# Reshaping an antibody against a Limnohabitans cystatin domain

The surface this antibody covers takes in one face of a helix, neighboring strands and two short loops, with charged side chains scattered among hydrophobic ones. It belongs to a cystatin domain protein from an unclassified Limnohabitans. Every structure and outcome here is computed, and none comes from an experiment.

Target: MGGAWAPADAFSPEVQEAARFAVQTFAVQNKARVLYKDVTQARQQVVAGLNFELQLQVTLDGTSRSVSATVWRQPDGSYRLRAWEWLD

Starting antibody Fv: VH: DVQLVESGGGLVQPGGSRKLSCAASGFTFSDYQMHWVRQAPEMGLEWVAYIRAPENPAYYGDTVKGRFTISRDNPKNTLFLQMTSLRSEDTAMYYCARDSADPGGIPEGFGYWGQGTSVTVSS VL: NIMLTQSPSSLAVSAGERVTMSCKSTQSVEERLFGLNILAWYQQKPGQSPKLLIYWASKRHSGVPDRFTGSGSGTDFTLTINSVQPEDLAVYYCHQDFEWFTFGGGTKLEIK

Predicted starting complex, target first:
């Protein structure tokens, strides 16, 4: 059972690092041409480590898309991409 | 080592069809997104079509959408452009080009191009 | 839709001169998480296919002479040739693939 979800600063180093991990991991796992445009909303949750829920604007194969990505930063500092859900 | 060789061009009547091929060698073809780019006589470069690796989806420039189809045969290391309903403005040199983006990488432009194959649409 | 406008459309210079040419986009082509501008420059010599010169706005592709320099960010980009050689006679194109895949109209360089 984790803590409550709270707003996070979209421009913070922590959110930017989580966004970078999410986009890069999704692109590699799917052999997909995905480029970051913006984080439009960020939330975080204290768990064992931190969960980040990020609403992203990206390109996929050159087209604009919106996505909700969940990134888990584990206590040892490693990252896992927990969810990637297209919103549009 | 990387080599792209287009073929299948030639003279065609307006309204006709033509299928272009691009034979690839020197790299793992199925790992790379691929493009067709064309250049009308005395004109600039125009992007025509894109296909994701290993396949699908495909996307097209507005001037060819609905008339051209890009496809690939990965076992044969071949990229195709099926053109239909050809118009005089489709007259151009057609190049295949390799997208430089490896999976997960930031695009580096098109580092490898073929020599092109010429299509002339004339009555 | 990101459009690219190149200027001038053509120019002529003497060998050894420094030239600059411009590429302007209607929207930013910067991927801000990595700080890279997704903009490339190509050289097309008469009768040849295009060759990649510069990618990420300023990175020279393998084998490109260091007289070719790319600069700029966001929406404004420049290709500079510090000491033009006779073999640099070509049309130069900028290209972005941040969102869709578009080319500029080209700048034709002639050597007097």
């Amino acid at each position: 059972m984790g803590g409550a979800w709270a707003p996070a600063d979209a421009f913070s180093p922590e959110v930017q690092e989580a966004a970078r991990f999410a986009v890069q991991t999704f692109a590699v796992q799917n052999k997909a041409r995905v480029l970051y445009k913006d984080v439009t909303q960020a939330r975080q949750q204290v768990v064992a480590g931190l969960n980040f829920e990020l609403q992203l604007q990206v390109t996929l194969d050159g087209t604009s898309r919106s996505v909700s990505a969940t990134v888990w930063r584990q206590p040892d500092g490693s990252y896992r991409l927990r969810a990637w859900e297209w919103l549009d | 080592d990387v080599q792209l060789v287009e073929s299948g061009g030639g003279l065609v009547q307006p309204g006709g069809s033509r299928k272009l091929s691009c034979a690839a060698s020197g790299f793992t073809f199925s790992d790379y997104q691929m493009h067709w780019v064309r250049q009308a006589p005395e004109m600039g470069l125009e992007w025509v079509a894109y296909i994701r690796a290993p396949e699908n989806p495909a996307y097209y420039g507005d001037t060819v959408k609905g008339r051209f189809t890009i496809s690939r045969d990965n076992p044969k290391n071949t990229l195709f452009l099926q053109m239909t309903s050809l118009r005089s403005e489709d007259t151009a040199m057609y190049y295949c080009a390799r997208d430089s983006a490896d999976p997960g990488g930031i695009p580096e432009g098109f580092g490898y191009w073929g020599q092109g194959t010429s299509v002339t649409v004339s009555s | 839709n990101i459009m690219l406008t190149q200027s001038p459309s053509s120019l002529a210079v003497s060998a050894g001169e420094r030239v600059t040419m411009s590429c302007k986009s209607t929207q930013s082509v910067e991927e801000r998480l990595f700080g890279l501008n997704i903009l490339a420059w190509y050289q097309q010599k008469p009768g040849q296919s295009p060759k990649l010169l510069i990618y990420w706005a300023s990175k020279r592709h393998s084998g490109v002479p260091d007289r070719f320099t790319g600069s700029g960010s966001g929406t404004d980009f420049t290709l500079t040739i510090n000491s033009v050689q006779p073999e640099d006679l070509a049309v130069y194109y900028c290209h972005q693939d941040f969102e869709w895949f578009t080319f500029g109209g080209g700048t034709k360089l002639e050597i007097k």

Residues are numbered sequentially along each chain, not by an antibody scheme, and antibody residues are marked heavy or light. Each variant is built on the incumbent, the best design so far, and compared with it.

## Light R32Y

Light R32, in CDR-L1, forms a salt bridge with target D38 and a hydrogen bond to the target K37 backbone. Can tyrosine take its place?

The variant scores below the starting design. Tyrosine lies against target Y36 and K37 and gains a backbone bond, but the salt bridge disappears and neighboring light L33 loses helix contacts. Those losses probably outweigh the new packing.

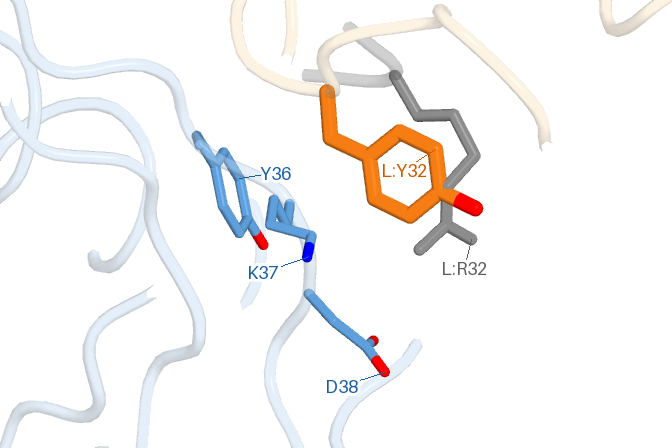
Light R32Y beside target Y36, K37 and D38, with the old side chain gray, the new one orange and the target blue. These views use one predicted model apiece and draw its polar contacts as dashes; only those that persist from model to model count as bonds in the text.

## Heavy D31S

Heavy D31, in CDR-H1, has no lasting contact with the target. What does serine do here?

Predicted affinity is essentially unchanged, and aspartate stays. Serine makes no lasting contact either, which likely explains the indifference.

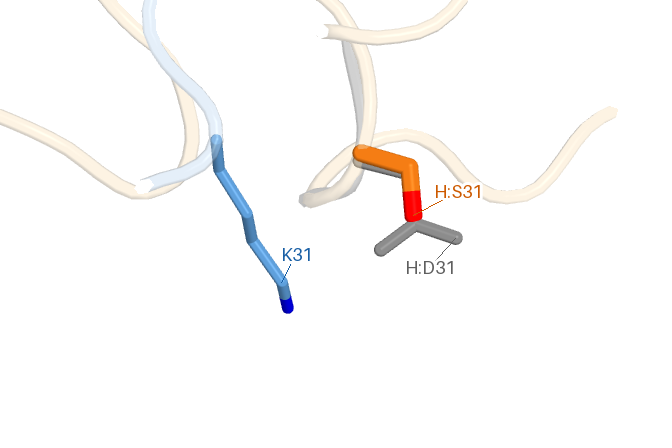
Heavy D31S with target K31.

## Light W100G

Light W100, in CDR-L3, rests against target T63 while its backbone bonds to that of target G62. What happens without the side chain?

Computed binding goes up, and this variant becomes the incumbent. Glycine keeps the backbone bond, while heavy R52 reaches target A32 and light F101 reaches target D61. Removing the bulky ring may let the surrounding loops settle better.

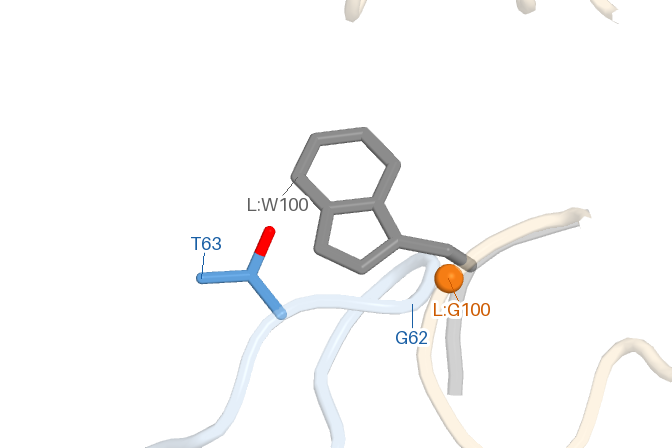
Light W100G with target G62 and T63.

## Heavy Y59R

Heavy Y59, in CDR-H2, touches and hydrogen-bonds to target D61. How does arginine compare?

It comes out ahead in the prediction and is carried forward. Arginine lies along target D61, bonding to its backbone and to target T63, and heavy P57 also meets D61. The gain could reflect these contacts or simply relief from tyrosine's rigid ring.

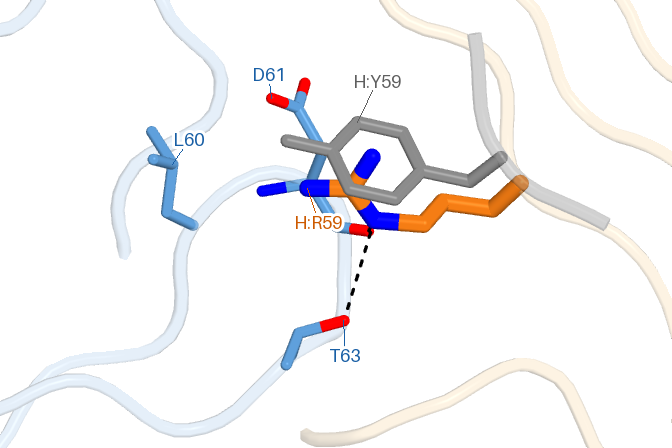
Heavy Y59R with target L60, D61 and T63.

## Heavy R52F/light F101K

Heavy R52 pairs with target D61 and touches A32, while light F101 sits against target R33 and G62. Can the aromatic ring and the positive charge trade places?

The calculation strongly disfavors the pair. Phenylalanine only grazes target D61, lysine finds no stable partner, and heavy Y50 loses target R33. A broken salt bridge and a lysine placed near the target's arginine could each hurt, but their effects cannot be separated.

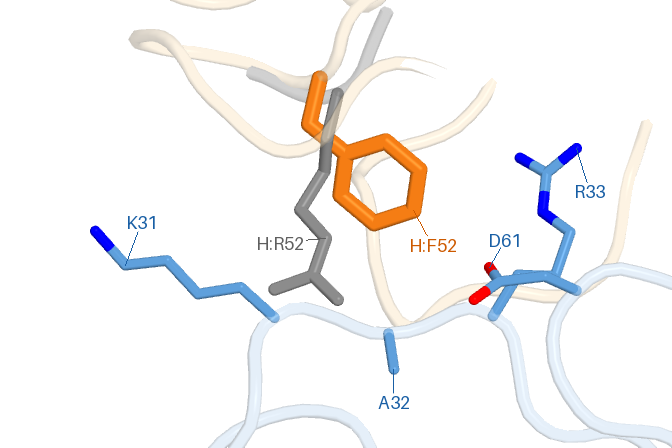
Heavy R52F with target K31, A32, R33 and D61, the old binder laid onto the new pose.

## Light E31Q/F101H

Light E31 just brushes target Y36, and light F101 covers target R33 and G62. How do glutamine and histidine fare together?

Predicted affinity is much lower. Glutamine gains contact with target L35 and Y36, but histidine scarcely reaches R33, and several heavy-chain contacts fall away. Both variants that remove light F101 suffer, hinting that its ring matters, though neither isolates it.

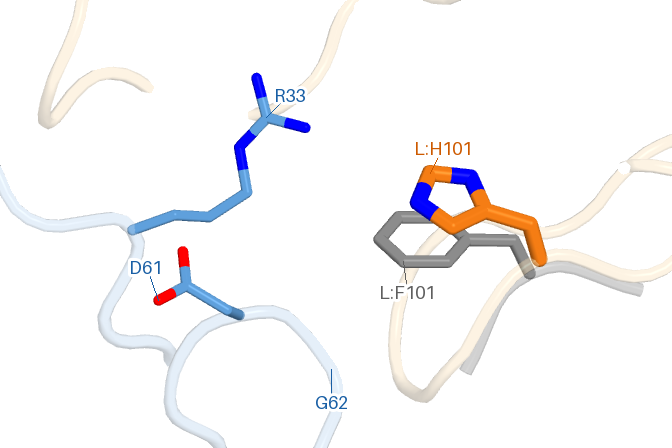
Light F101H with target R33, D61 and G62.

## Light L33F

Light L33 nestles among target Q16, A19, R20 and Y36, with a backbone hydrogen bond to R20. What does a larger hydrophobic residue change?

The variant scores level with the incumbent, so leucine remains. Phenylalanine reaches target V23 but gives up Q16 and the hydrogen bond, apparently an even exchange.

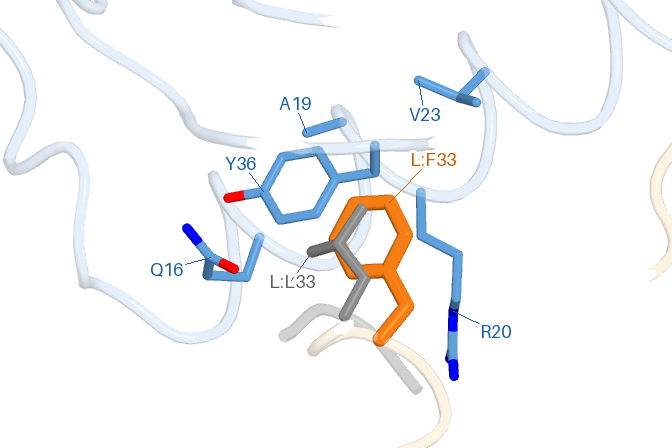
Light L33F with target Q16, A19, R20, V23 and Y36.

## Heavy R59A

Heavy R59 bonds to target T63 and the D61 backbone. What if it shrinks to alanine?

Computed binding hardly moves, and arginine is kept. Alanine makes only a glancing contact with target D61, so arginine's bonds seem to add little. The earlier gain may owe more to losing tyrosine.

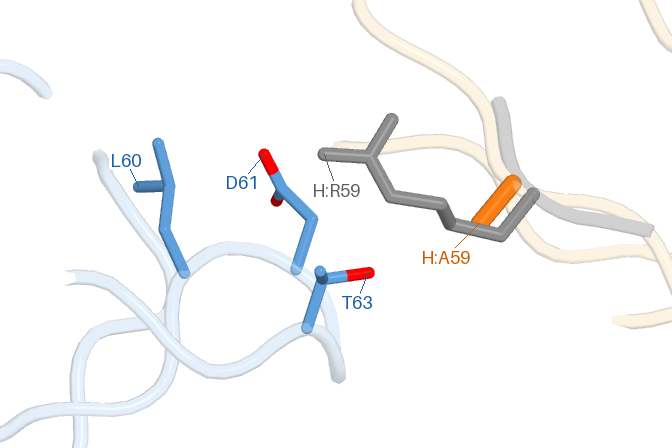
Heavy R59A with target L60, D61 and T63.

## Light E99K

Light E99, in CDR-L3, forms a salt bridge with target K37 and leans on T59. What follows from reversing its charge?

This variant falls far behind in the prediction. Lysine only skims target T59, G62 and S64, and light L33 shifts along the helix. Repulsion from target K37 probably compounds the loss of the bridge.

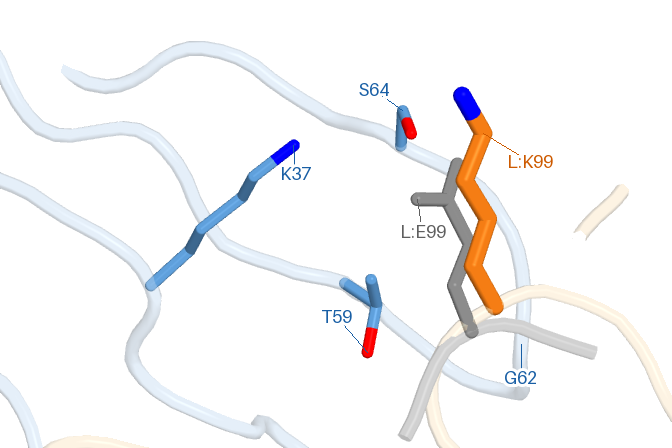
Light E99K with target K37, T59, G62 and S64.

## Light E99S

Can a small, neutral serine stand in for light E99 beside target K37 and T59?

Predicted affinity is lower. Serine has only faint contacts and no salt bridge, suggesting that avoiding repulsion is not enough.

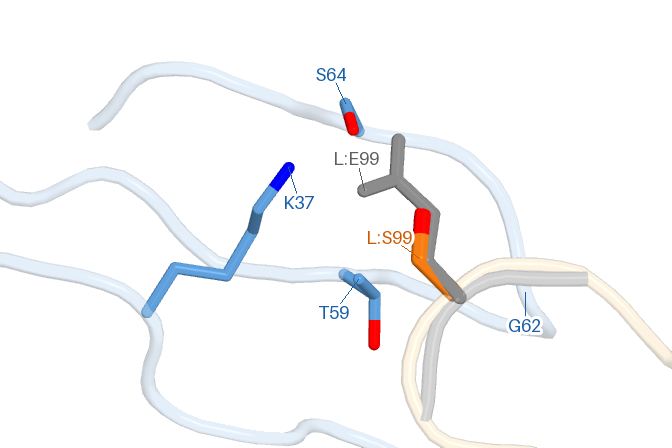
Light E99S with target K37, T59, G62 and S64.

## Light E99H

Histidine offers both a ring and hydrogen bonding. How does it compare with light E99, the partner of target K37?

It scores far below the incumbent. Histidine touches target T59 and bonds to S64 but leaves K37 unpaired. The missing bridge is a likely cause, though the contacts do not explain why it fares worse than serine.

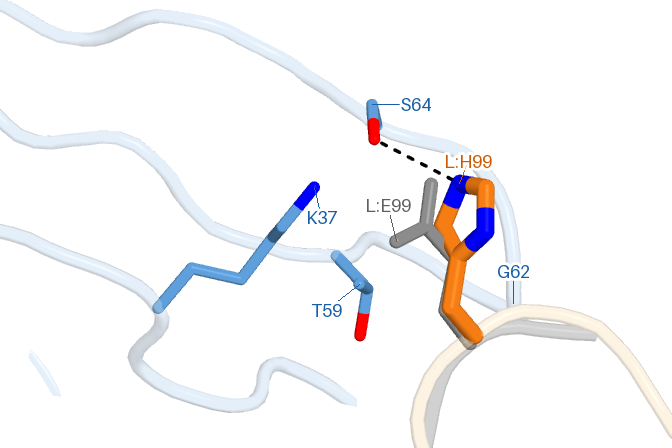
Light E99H with target K37, T59, G62 and S64.

## Heavy Y50F

Heavy Y50, in CDR-H2, touches target R33 and D61 and hydrogen-bonds to the latter. Does its hydroxyl matter?

Computed binding goes down without it. Phenylalanine still meets target D61 but loses the bond and the R33 contact, and heavy R59 loses its hydrogen bonds too. The hydroxyl appears to help organize this patch.

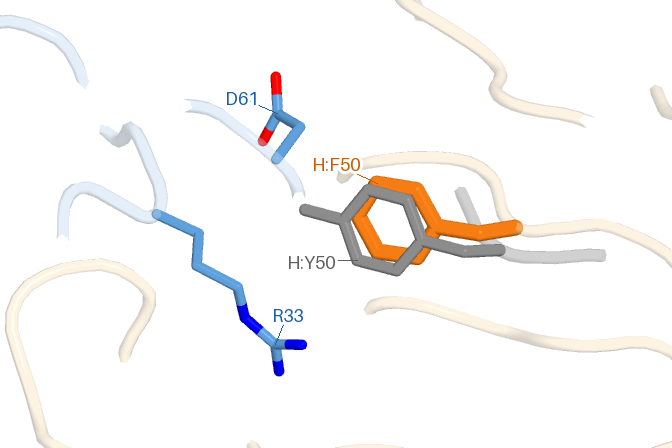
Heavy Y50F with target R33 and D61.

## Heavy Y50D

What about aspartate in place of heavy Y50, between the opposite charges of target R33 and D61?

The calculation disfavors it. Aspartate does not engage target R33 and hardly reaches D61, and a new salt bridge from heavy D31 to target K31 fails to compensate. It probably lacks tyrosine's reach and may repel D61.

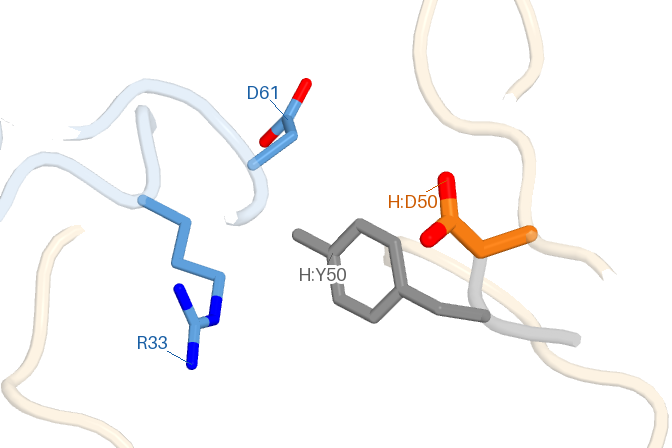
Heavy Y50D with target R33 and D61.

## Light F34Y/F98Y

Light F34 touches target R20 and Q24. Light F98 lies over target L35 and K37, with a backbone bond to T59. What does adding a hydroxyl to each ring do?

The pair scores above the incumbent and replaces it. Light Y34 retains only target R20. Light Y98 keeps its packing and trades the T59 bond for one to the target Y36 backbone. That bond is a plausible source of the gain, but neither replacement is tested alone.

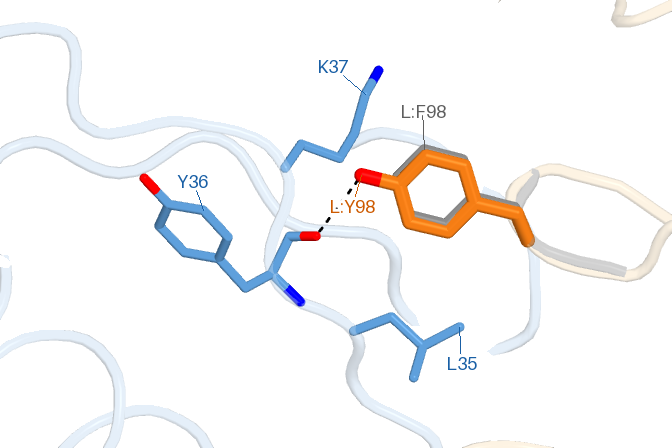
Light F98Y with target L35, Y36 and K37.

## Light Y34A

Light Y34 rests on target R20. How much does its ring contribute?

Alanine leaves predicted affinity about where it was, and tyrosine stays. The contact vanishes at no evident cost, which points indirectly to light Y98 as the more useful of the two tyrosines.

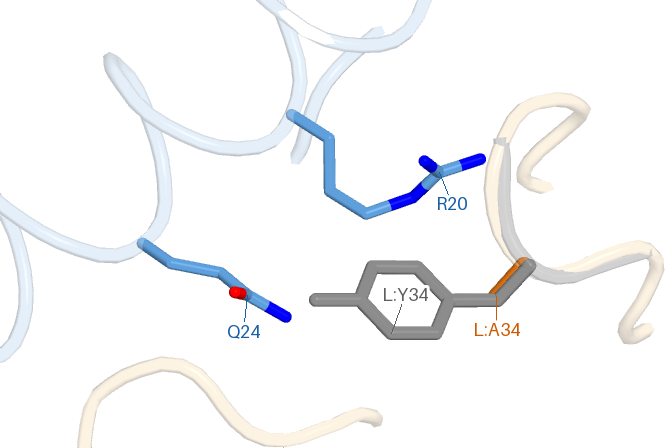
Light Y34A with target R20 and Q24.

## Heavy G105K

Heavy G105, in CDR-H3, sits at the edge of target L35. What does a long, charged side chain do here?

The prediction is much the same, so glycine is retained. Lysine makes no persistent target contact and presumably faces solvent.

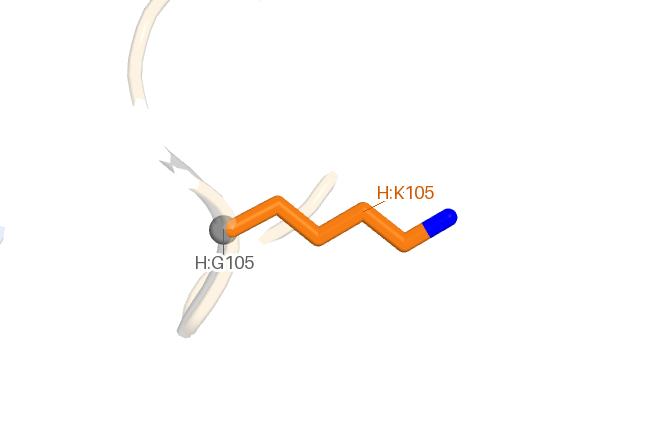
Heavy G105K, with no target residue close enough to be drawn.

## Light E99M

Light E99 both pairs with target K37 and touches T59. Can methionine, long but uncharged, do the job?

It comes out behind in the prediction and is dropped. Methionine touches both residues but cannot form the salt bridge, so charge seems to matter beyond shape.

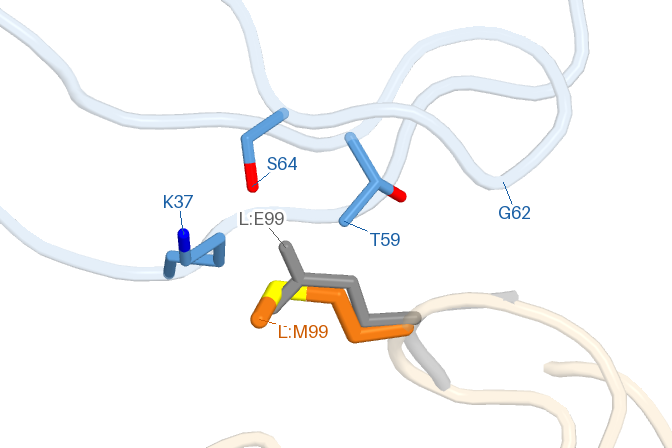
Light E99M with target K37, T59, G62 and S64.

## The final design

The best design carries heavy Y59R and light F34Y/F98Y/W100G. Its predicted affinity is far higher than the starting antibody's, and its interface is modelled with confidence.

Final antibody Fv: VH: DVQLVESGGGLVQPGGSRKLSCAASGFTFSDYQMHWVRQAPEMGLEWVAYIRAPENPARYGDTVKGRFTISRDNPKNTLFLQMTSLRSEDTAMYYCARDSADPGGIPEGFGYWGQGTSVTVSS VL: NIMLTQSPSSLAVSAGERVTMSCKSTQSVEERLYGLNILAWYQQKPGQSPKLLIYWASKRHSGVPDRFTGSGSGTDFTLTINSVQPEDLAVYYCHQDYEGFTFGGGTKLEIK

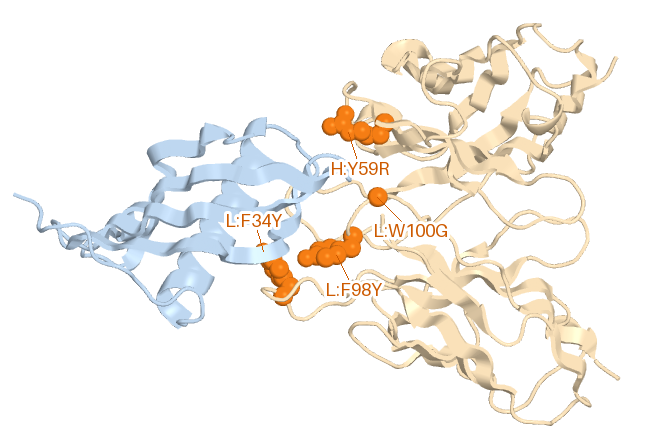
The final complex, with the target pale blue, the antibody pale orange and side chains that differ from the start as orange spheres.

## What this target wants

The predictions favor partners for the target's charges. Target K37 wants glutamate at light 99, where every replacement tried lowers computed binding. Target D61 is served by heavy Y50, hydroxyl included, and by heavy R52. Target R33 pairs with heavy D99 and light D97, both untested, and sits against light F101. Heavy R52 and light F101 look worth keeping, though they are changed only in paired replacements.

The calculation also prefers glycine to tryptophan at light 100, arginine to tyrosine at light 32, and arginine or alanine over tyrosine at heavy 59. Tyrosine at light 98 probably helps by covering target L35 and K37 while bonding to the nearby backbone. Against the helix, light 33 accepts leucine or phenylalanine. Light 34, heavy 31 and heavy 105 tolerate the replacements tried.

By these predictions, the things to avoid are a positive charge facing target K37, a bulky ring against target T63, and the loss of a salt bridge in exchange for packing alone.